Side-chain edits to a minibinder against a DUF4325 domain

The site on this DUF4325 domain-containing protein from Alphaproteobacteria posed a mixed chemical problem. Its loops and helices set aromatic and small nonpolar side chains beside exposed backbone and charges of both signs, so a binder had to cover greasy patches without stranding polar groups. All structures and outcomes here were computed, and none was measured in a laboratory.

Target sequence: MAAIDLEELTQGKVHNLSGRLRGIAARERFGLDGLDGSGDPVEIRIPDYIYAVTPSFIQGLLGPTLKSLHFDVKAFRDSYRFVAPAVVLEQLERGISAITTSRDIAEIR

Starting binder, 67 residues: MKEKVKKIIKKIGLDINKKNMFIVFNLLKYLKEKGIKIDDKEFEKIVLKDIKGVDEDDVEGYDKELD

Backbone model:
């Protein structure tokens, strides 16, 4: 299992993860394209002082992963694990669901 | 909870918009989750700092997740 610690981005200085471009930059910094291609599970650790992760950041970080899995949430959950405050886990769940719901319905048909 | 969040935003002197709702709602939830108690002035200081990093476009589509 590959482990990614977002502390490397936040460095104790911010309470939020926001911005689609910042999500894309984080994806590039941690090599998620390569990890997604490897088939190894990924663990993402979010610092305990973060209380807000925006939909835009989630899309930038994870959108390509979800697209590569054909927006299959079950497959995504088999590949990704999050360690984060409970409020952030809820935001991640809602943000991932929002991405997949709009795409899953159209592609399944 | 939505109305309580709006009252807090107004008391701080901020516009009621999605990004401010998102920050205040989740900060309240986080503090409750952690059992952290802070006074109103410290809460306001955190909100005013934290909203600077969030744009309205960052929280598009999040309306359905606020109660």
């Amino acid at each position: 299992m590959a482990a990614i610690d977002l502390e490397e981005l936040t460095q104790g200085k911010v309470h939020n993860l926001s911005g689609r471009l910042r999500g894309i930059a984080a994806r590039e910094r941690f090599g998620l394209d390569g990890l997604d291609g490897s088939g190894d599970p990924v663990e993402i650790r979010i610092p305990d002082y973060i209380y807000a992760v925006t939909p835009s950041f989630i899309q930038g970080l994870l959108g390509p992963t979800l697209k590569s899995l054909h927006f299959d949430v079950k497959a995504f959950r088999d590949s990704y694990r999050f360690v984060a405050p409970a409020v952030v886990l809820e935001q991640l769940e809602r943000g991932i669901s929002a991405i997949t719901t709009s795409r899953d319905i159209a592609e399944i048909r | 909870m939505k109305e309580k969040v709006k009252k807090i935003i107004k008391k701080i002197g901020l516009d009621i918009n999605k990004k401010n709702m998102f920050i205040v709602f989740n900060l309240l939830k986080y503090l409750k989750e952690k059992g952290i108690k802070i006074d109103d002035k410290e809460f306001e200081k955190i909100v005013l700092k934290d909203i600077k990093g969030v744009d309205e476009d960052d929280v598009e589509g999040y309306d359905k997740e606020l109660d």

Edits always refer to the binder, and target residues are marked as such. Initially, the binder's second helix ran across target Y51 and V87, its third helix met target H15, N16 and S18, and the following loop reached target T54, P55, S56 and R94. This design was the first running best.

The first variant, K29N, K49R and Y62R, ranked far lower. The short N29 lost the lysine's salt bridge to target E90, and R62 left target P55 to graze Q59. R49 gained a hydrogen bond to target H15, but binder D50 lost its own, suggesting an exchange of partners with little gain.

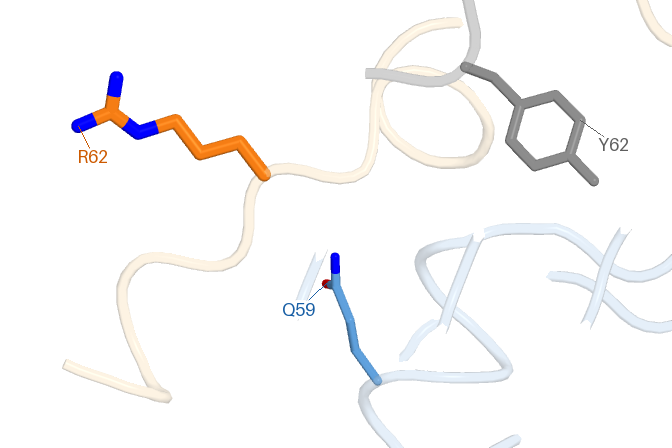
Y62R near target Q59, with the old binder laid onto the new pose, the old side chain gray, the new one orange and target residues blue. The close-ups each come from a single predicted structure, whose polar contacts are dashed; the text goes by what most predictions agree on, which may be fewer bonds.

With F22A, I23T and K49A, the design was expected to be a much weaker binder, and no reliable complex emerged. F22 had covered target A52 and T54, and I23 had rested against target Y51, whereas K49 had only brushed target K13. Loss of nonpolar bulk was a plausible cause.

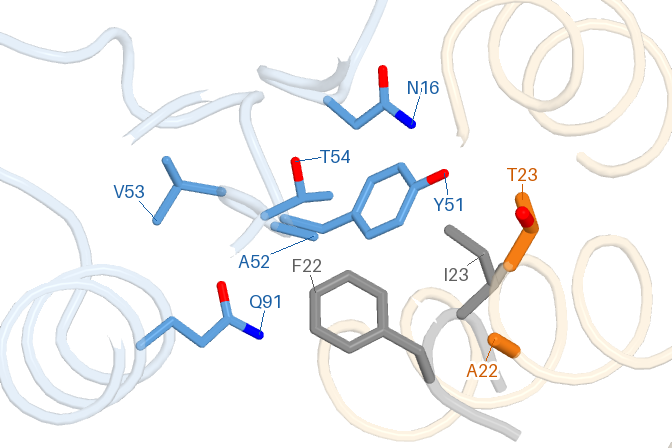
F22A and I23T beside target Y51, A52 and T54.

Y30H, G53Y and E65Q together ranked lower. H30 kept the hydrogen bond to the target D48 backbone but no longer reached target Y49. Y53 added a backbone hydrogen bond to target R22, and Q65 stayed against target R94. Binder N26 and E33 also lost contacts around target P85 to V87, suggesting a looser seat for the helix.

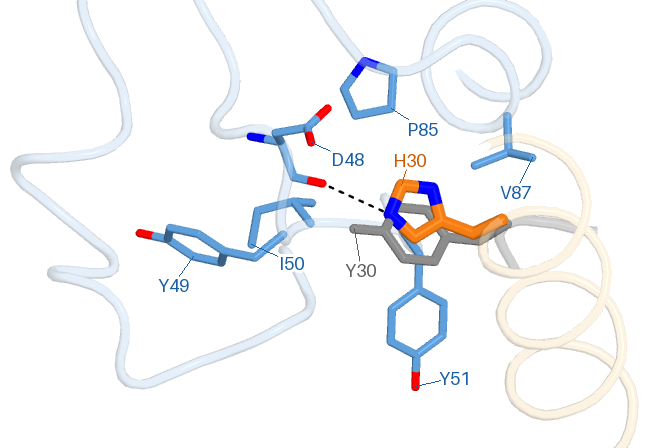
Y30H among target D48, Y49, Y51, P85 and V87.

The combination I46Q, K49I and Y62E ranked far lower and could not be placed with confidence. I46 and K49 had only grazed the target, while Y62 had lain against target P55. These modest contacts did not explain so large a drop.

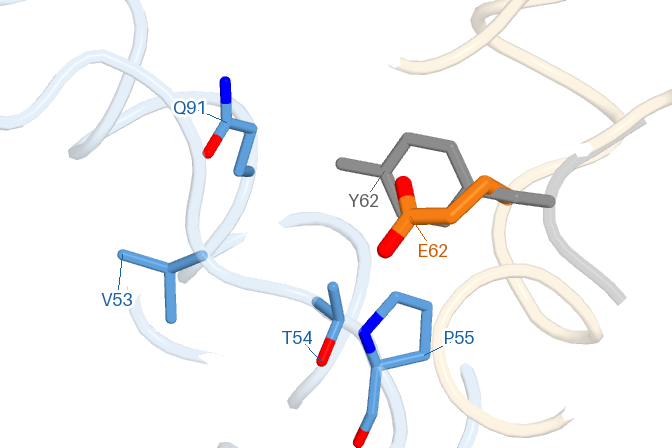
Y62E near target T54 and P55, with the variant laid onto the earlier design's pose.

Much weaker binding was expected for N26V, K29Y and D58H, which had no dependable pose. Valine could not reproduce the N26 hydrogen bond to target Q91, nor tyrosine the K29 salt bridge. The bulkier histidine replaced an aspartate that had hydrogen-bonded to target S56 and the G19 backbone.

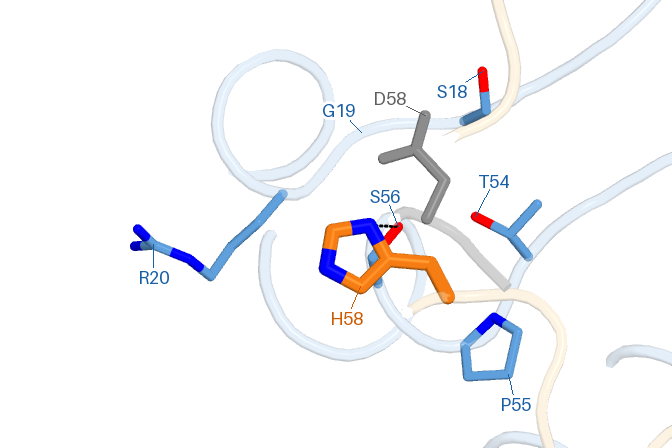
D58H beside target G19, T54 and S56.

E33Y, K34N and D58N also ranked far lower, leaving the docking uncertain. E33 had accepted hydrogen bonds from the backbone of target A86 and V87, and K34 had paired with target D48. N58 preserved the shape of aspartate but not its charge. Any of these changes could have been responsible.

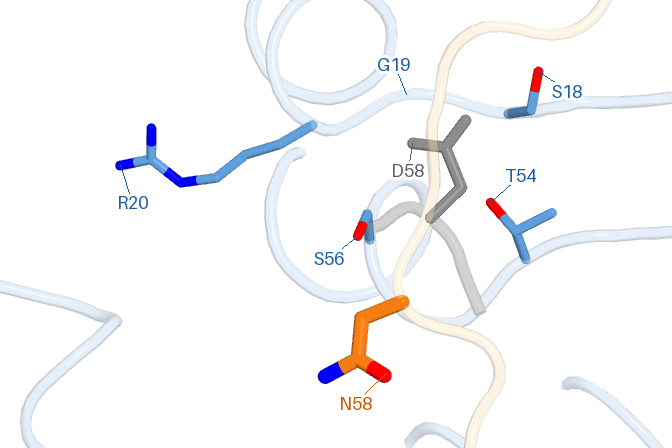
D58N beside target G19, T54 and S56.

The variant carrying N26D, G53R and Y62F was expected to be a weaker binder. D26 still hydrogen-bonded to target Q91 but shifted from target V87 to Y51, and F62 lost target P55. R53 gained contacts with target V14, N16 and R22, yet its positive charge lay close to that of R22, which may have offset them.

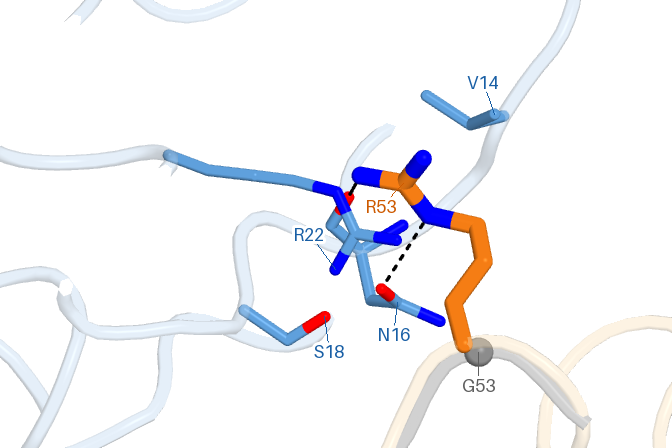
G53R among target V14, N16, S18 and R22.

F22S, K29Y and Y62W ranked far lower, without a credible complex. Serine removed the ring covering target A52 and T54, tyrosine removed the charge facing target E90, and tryptophan enlarged the residue beside target P55. The first two changes echoed earlier losing variants, though neither was isolated.

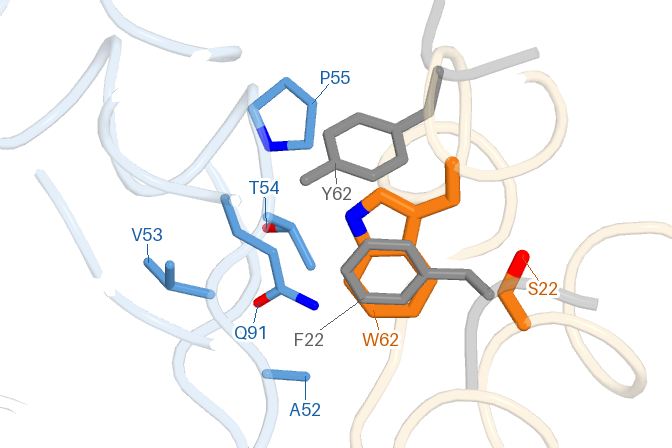
Y62W and F22S near target A52, T54 and P55.

E33Q, E56D and E65Y left the ranking about the same. Q33 kept the hydrogen bond to the target V87 backbone and added one to target E90, but gave up target P85 and the bond to A86. Y65 lay against target R94 and bonded to it through the backbone, while position 56 stayed clear of the target. Gains and losses may have balanced.

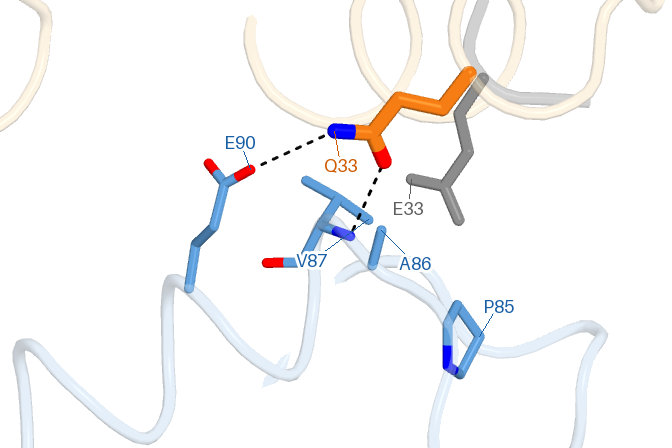
E33Q beside target P85, A86, V87 and E90.

E33Q, G53N and E65Y ranked higher and became the running best. Q33 again hydrogen-bonded to target E90, as a neutral amide can where another carboxylate would be repelled, and Y65 rested against target R94. Comparison with the previous variant pointed to G53N, or to keeping E56, as the difference. N53 merely retained glycine's backbone bond to target S18, so the contacts did not explain the gain. Asparagine may have steadied the local backbone.

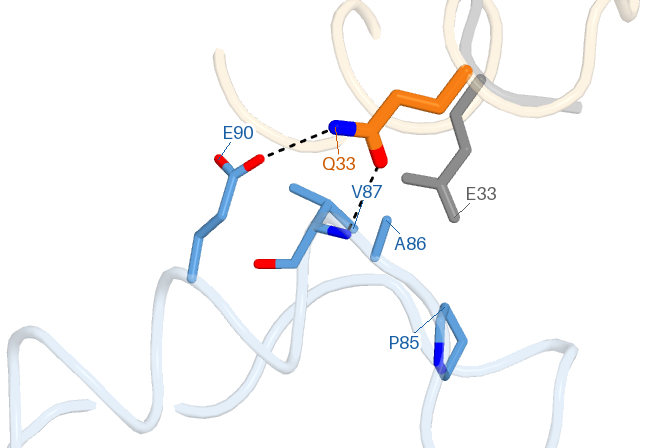
E33Q, in the variant with G53N, beside target A86, V87 and E90.

On this new background, N26R, L27I and K29M were expected to give a much weaker binder, and no pose was trustworthy. A long arginine replaced the compact amide between target V87 and Q91, and isoleucine reshaped the contact with target Y51. Methionine kept much of lysine's reach but could not form a salt bridge with target E90.

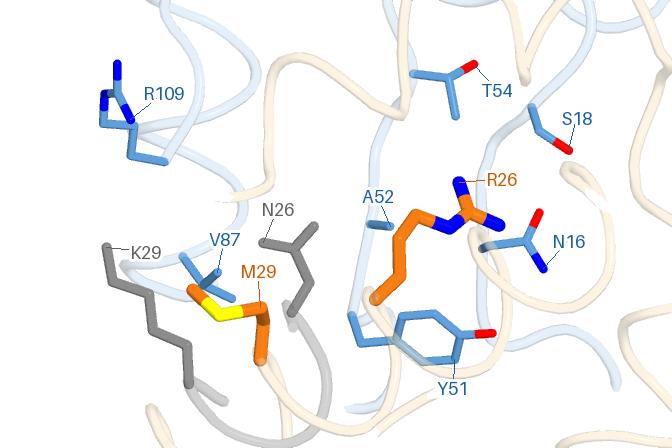
N26R and K29M near target Y51, A52, T54 and V87.

L27A, K29R and N53L ranked far lower, although each position kept its main contacts: A27 with target Y51, R29 with target V87 and E90, and L53 with target S18. Elsewhere, binder Q33 lost its hydrogen bond to target E90 and binder D50 its bond to target H15. Alanine probably covered Y51 less fully, and a positive charge at 29 was not enough to preserve the ranking.

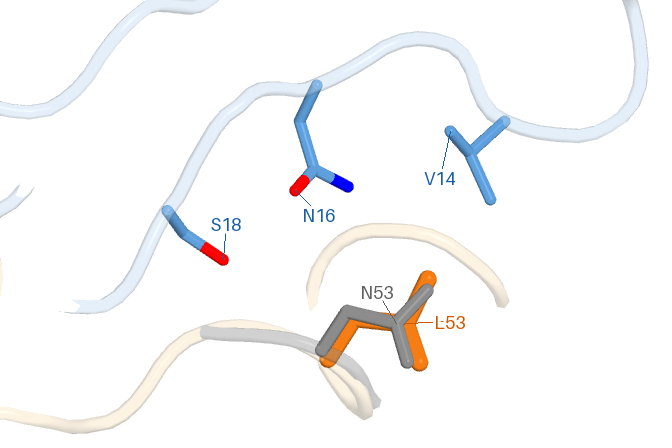
N53L beside target V14, N16 and S18.

A much weaker binder was also expected from K29N, N53V and Y65M. V53 kept the backbone bond to target S18, and M65 still met target R94. The clearest loss was at target E90, which no longer paired with position 29 or with binder Q33.

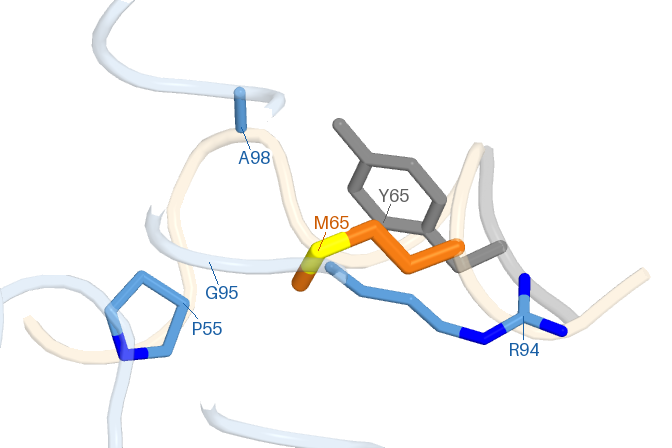
Y65M near target P55, R94, G95 and A98.

K49D, D50S and E60Y ranked lower. D49 lost a faint contact with target K13, and S50 hydrogen-bonded to target N16 and Y51 but abandoned H15. Y60 made new contacts with target P55, S56, Q59 and I105, while binder F22 lost touch with target V53 and P55, and binder V59 with target T54. The new ring may have displaced existing packing.

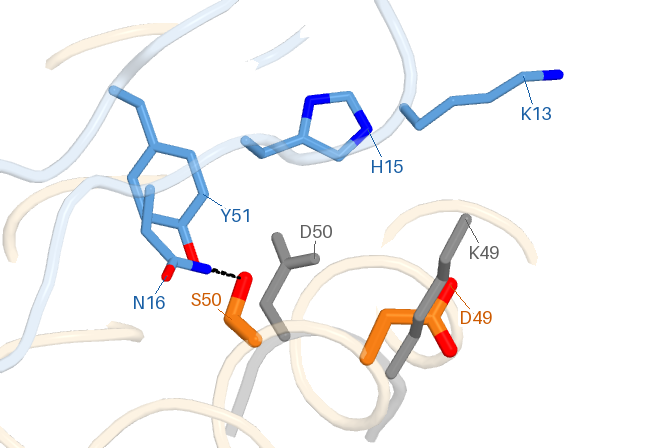
D50S and K49D beside target K13, H15, N16 and Y51.

The variant with Y30R, Q33I and K34Y ranked far lower and had no convincing placement. It removed the ring lying among target Y51, P85 and V87, the amide bonded to the target V87 backbone, and the charge paired with target D48. This whole stretch of helix probably ceased to match the site.

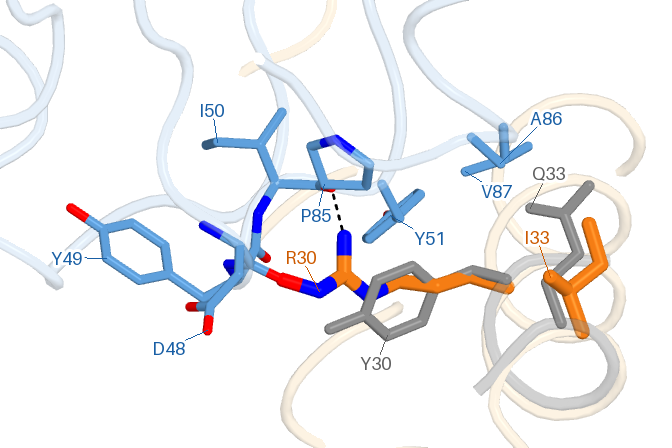
Y30R and Q33I among target D48, Y51, P85, A86 and V87.

For K29S, D50S and D57N, the expectation was a much weaker binder. Serine at 29 fell short of target E90, serine at 50 again lacked the contact with target H15, and position 57 only skimmed target S56 before and after. Binder I23 also came away from target Y51, suggesting that the helix had shifted.

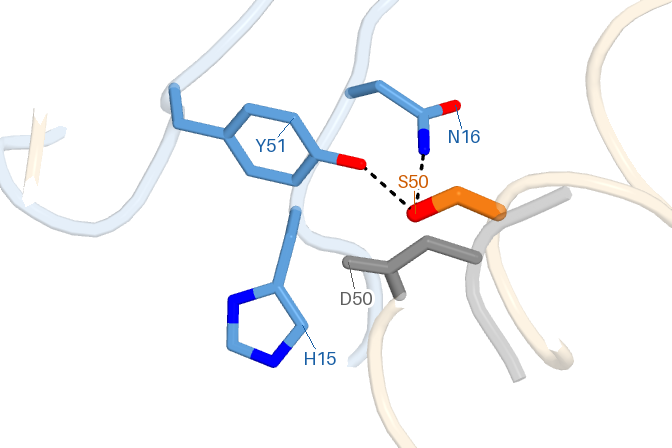
D50S beside target H15, N16 and Y51.

N17S, Y62E and L66I ranked higher, and all were carried into the running best. Y62 had by then no persistent target contact, whereas E62 lay against target P55 and formed a salt bridge with target R94. Binder Q33 lost its bond to target E90, and positions 17 and 66 remained off the interface. The new charge pair was the likeliest cause, though it was not isolated. The earlier loss with Y62E may have reflected its companion edits or the different background.

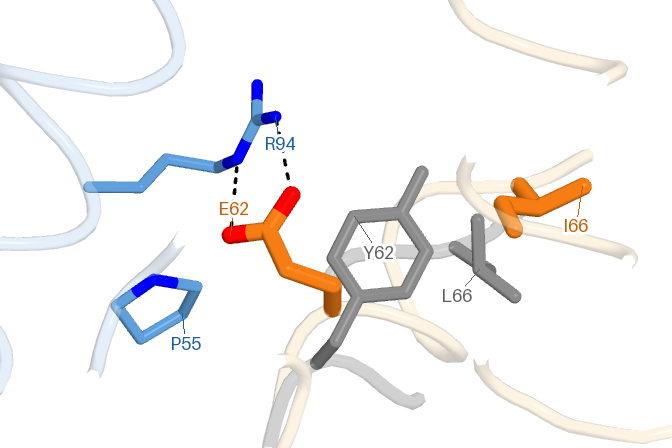
Y62E and L66I near target P55 and R94.

L27V, Y30F and E62M ranked far lower, with no reliable binding geometry. Valine shortened the side chain against target Y51, phenylalanine lacked the hydroxyl for bonding to the target D48 backbone, and methionine removed the charge paired with target R94. Their separate contributions were unresolved.

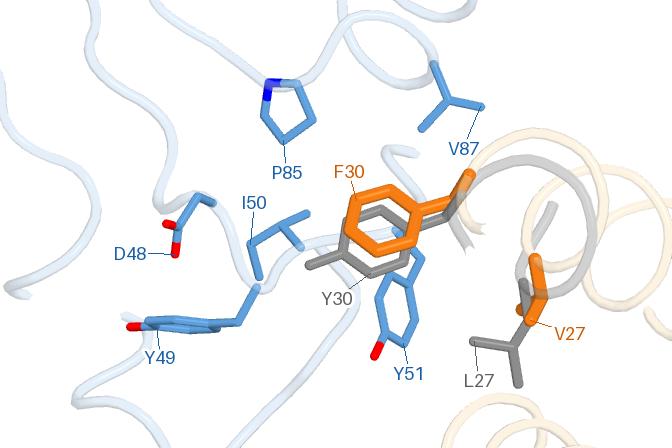
Y30F and L27V among target D48, Y51, P85 and V87.

The best design overall carried N17S, E33Q, G53N, Y62E, E65Y and L66I. It had a confidently modelled interface and was expected to be a much stronger binder than the start.

Final binder: MKEKVKKIIKKIGLDISKKNMFIVFNLLKYLKQKGIKIDDKEFEKIVLKDIKNVDEDDVEGEDKYID

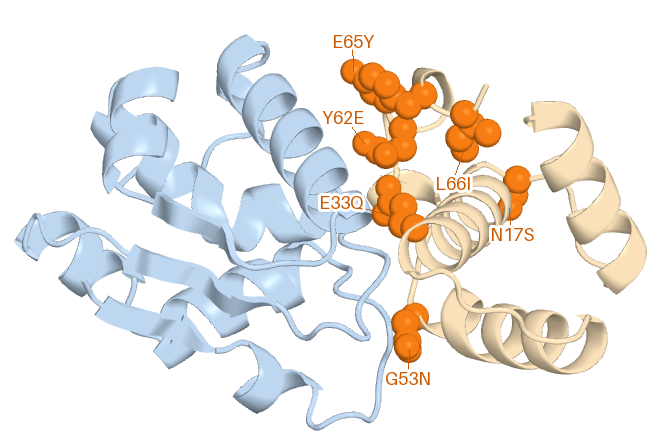
The whole final complex, with the target pale blue, the binder pale orange and the side chains that differ from the start as orange spheres.

Because edits came in groups, the preferences at single positions remained inferences. The predictions favored a nonpolar center on the binder's second helix, with F22 over target A52 and T54, I23 and L27 against target Y51, and Y30 among target Y51, P85 and V87, its hydroxyl available to the D48 backbone. Around it they favored complementary charges: K29 for target E90, K34 for target D48 and E62 for target R94. Compact polar groups completed the fit, with N26 at target Q91, Q33 at the target V87 backbone, D50 at target H15 and Y51, N53 at target S18 and D58 at target S56, while Y65 lay along target R94.

The predictions argued against shrinking the central nonpolar residues, replacing K29 even with arginine, changing either aspartate at 50 or 58, or placing a positive charge beside target R22. Bulky additions that made new contacts while established ones were lost were also disfavored.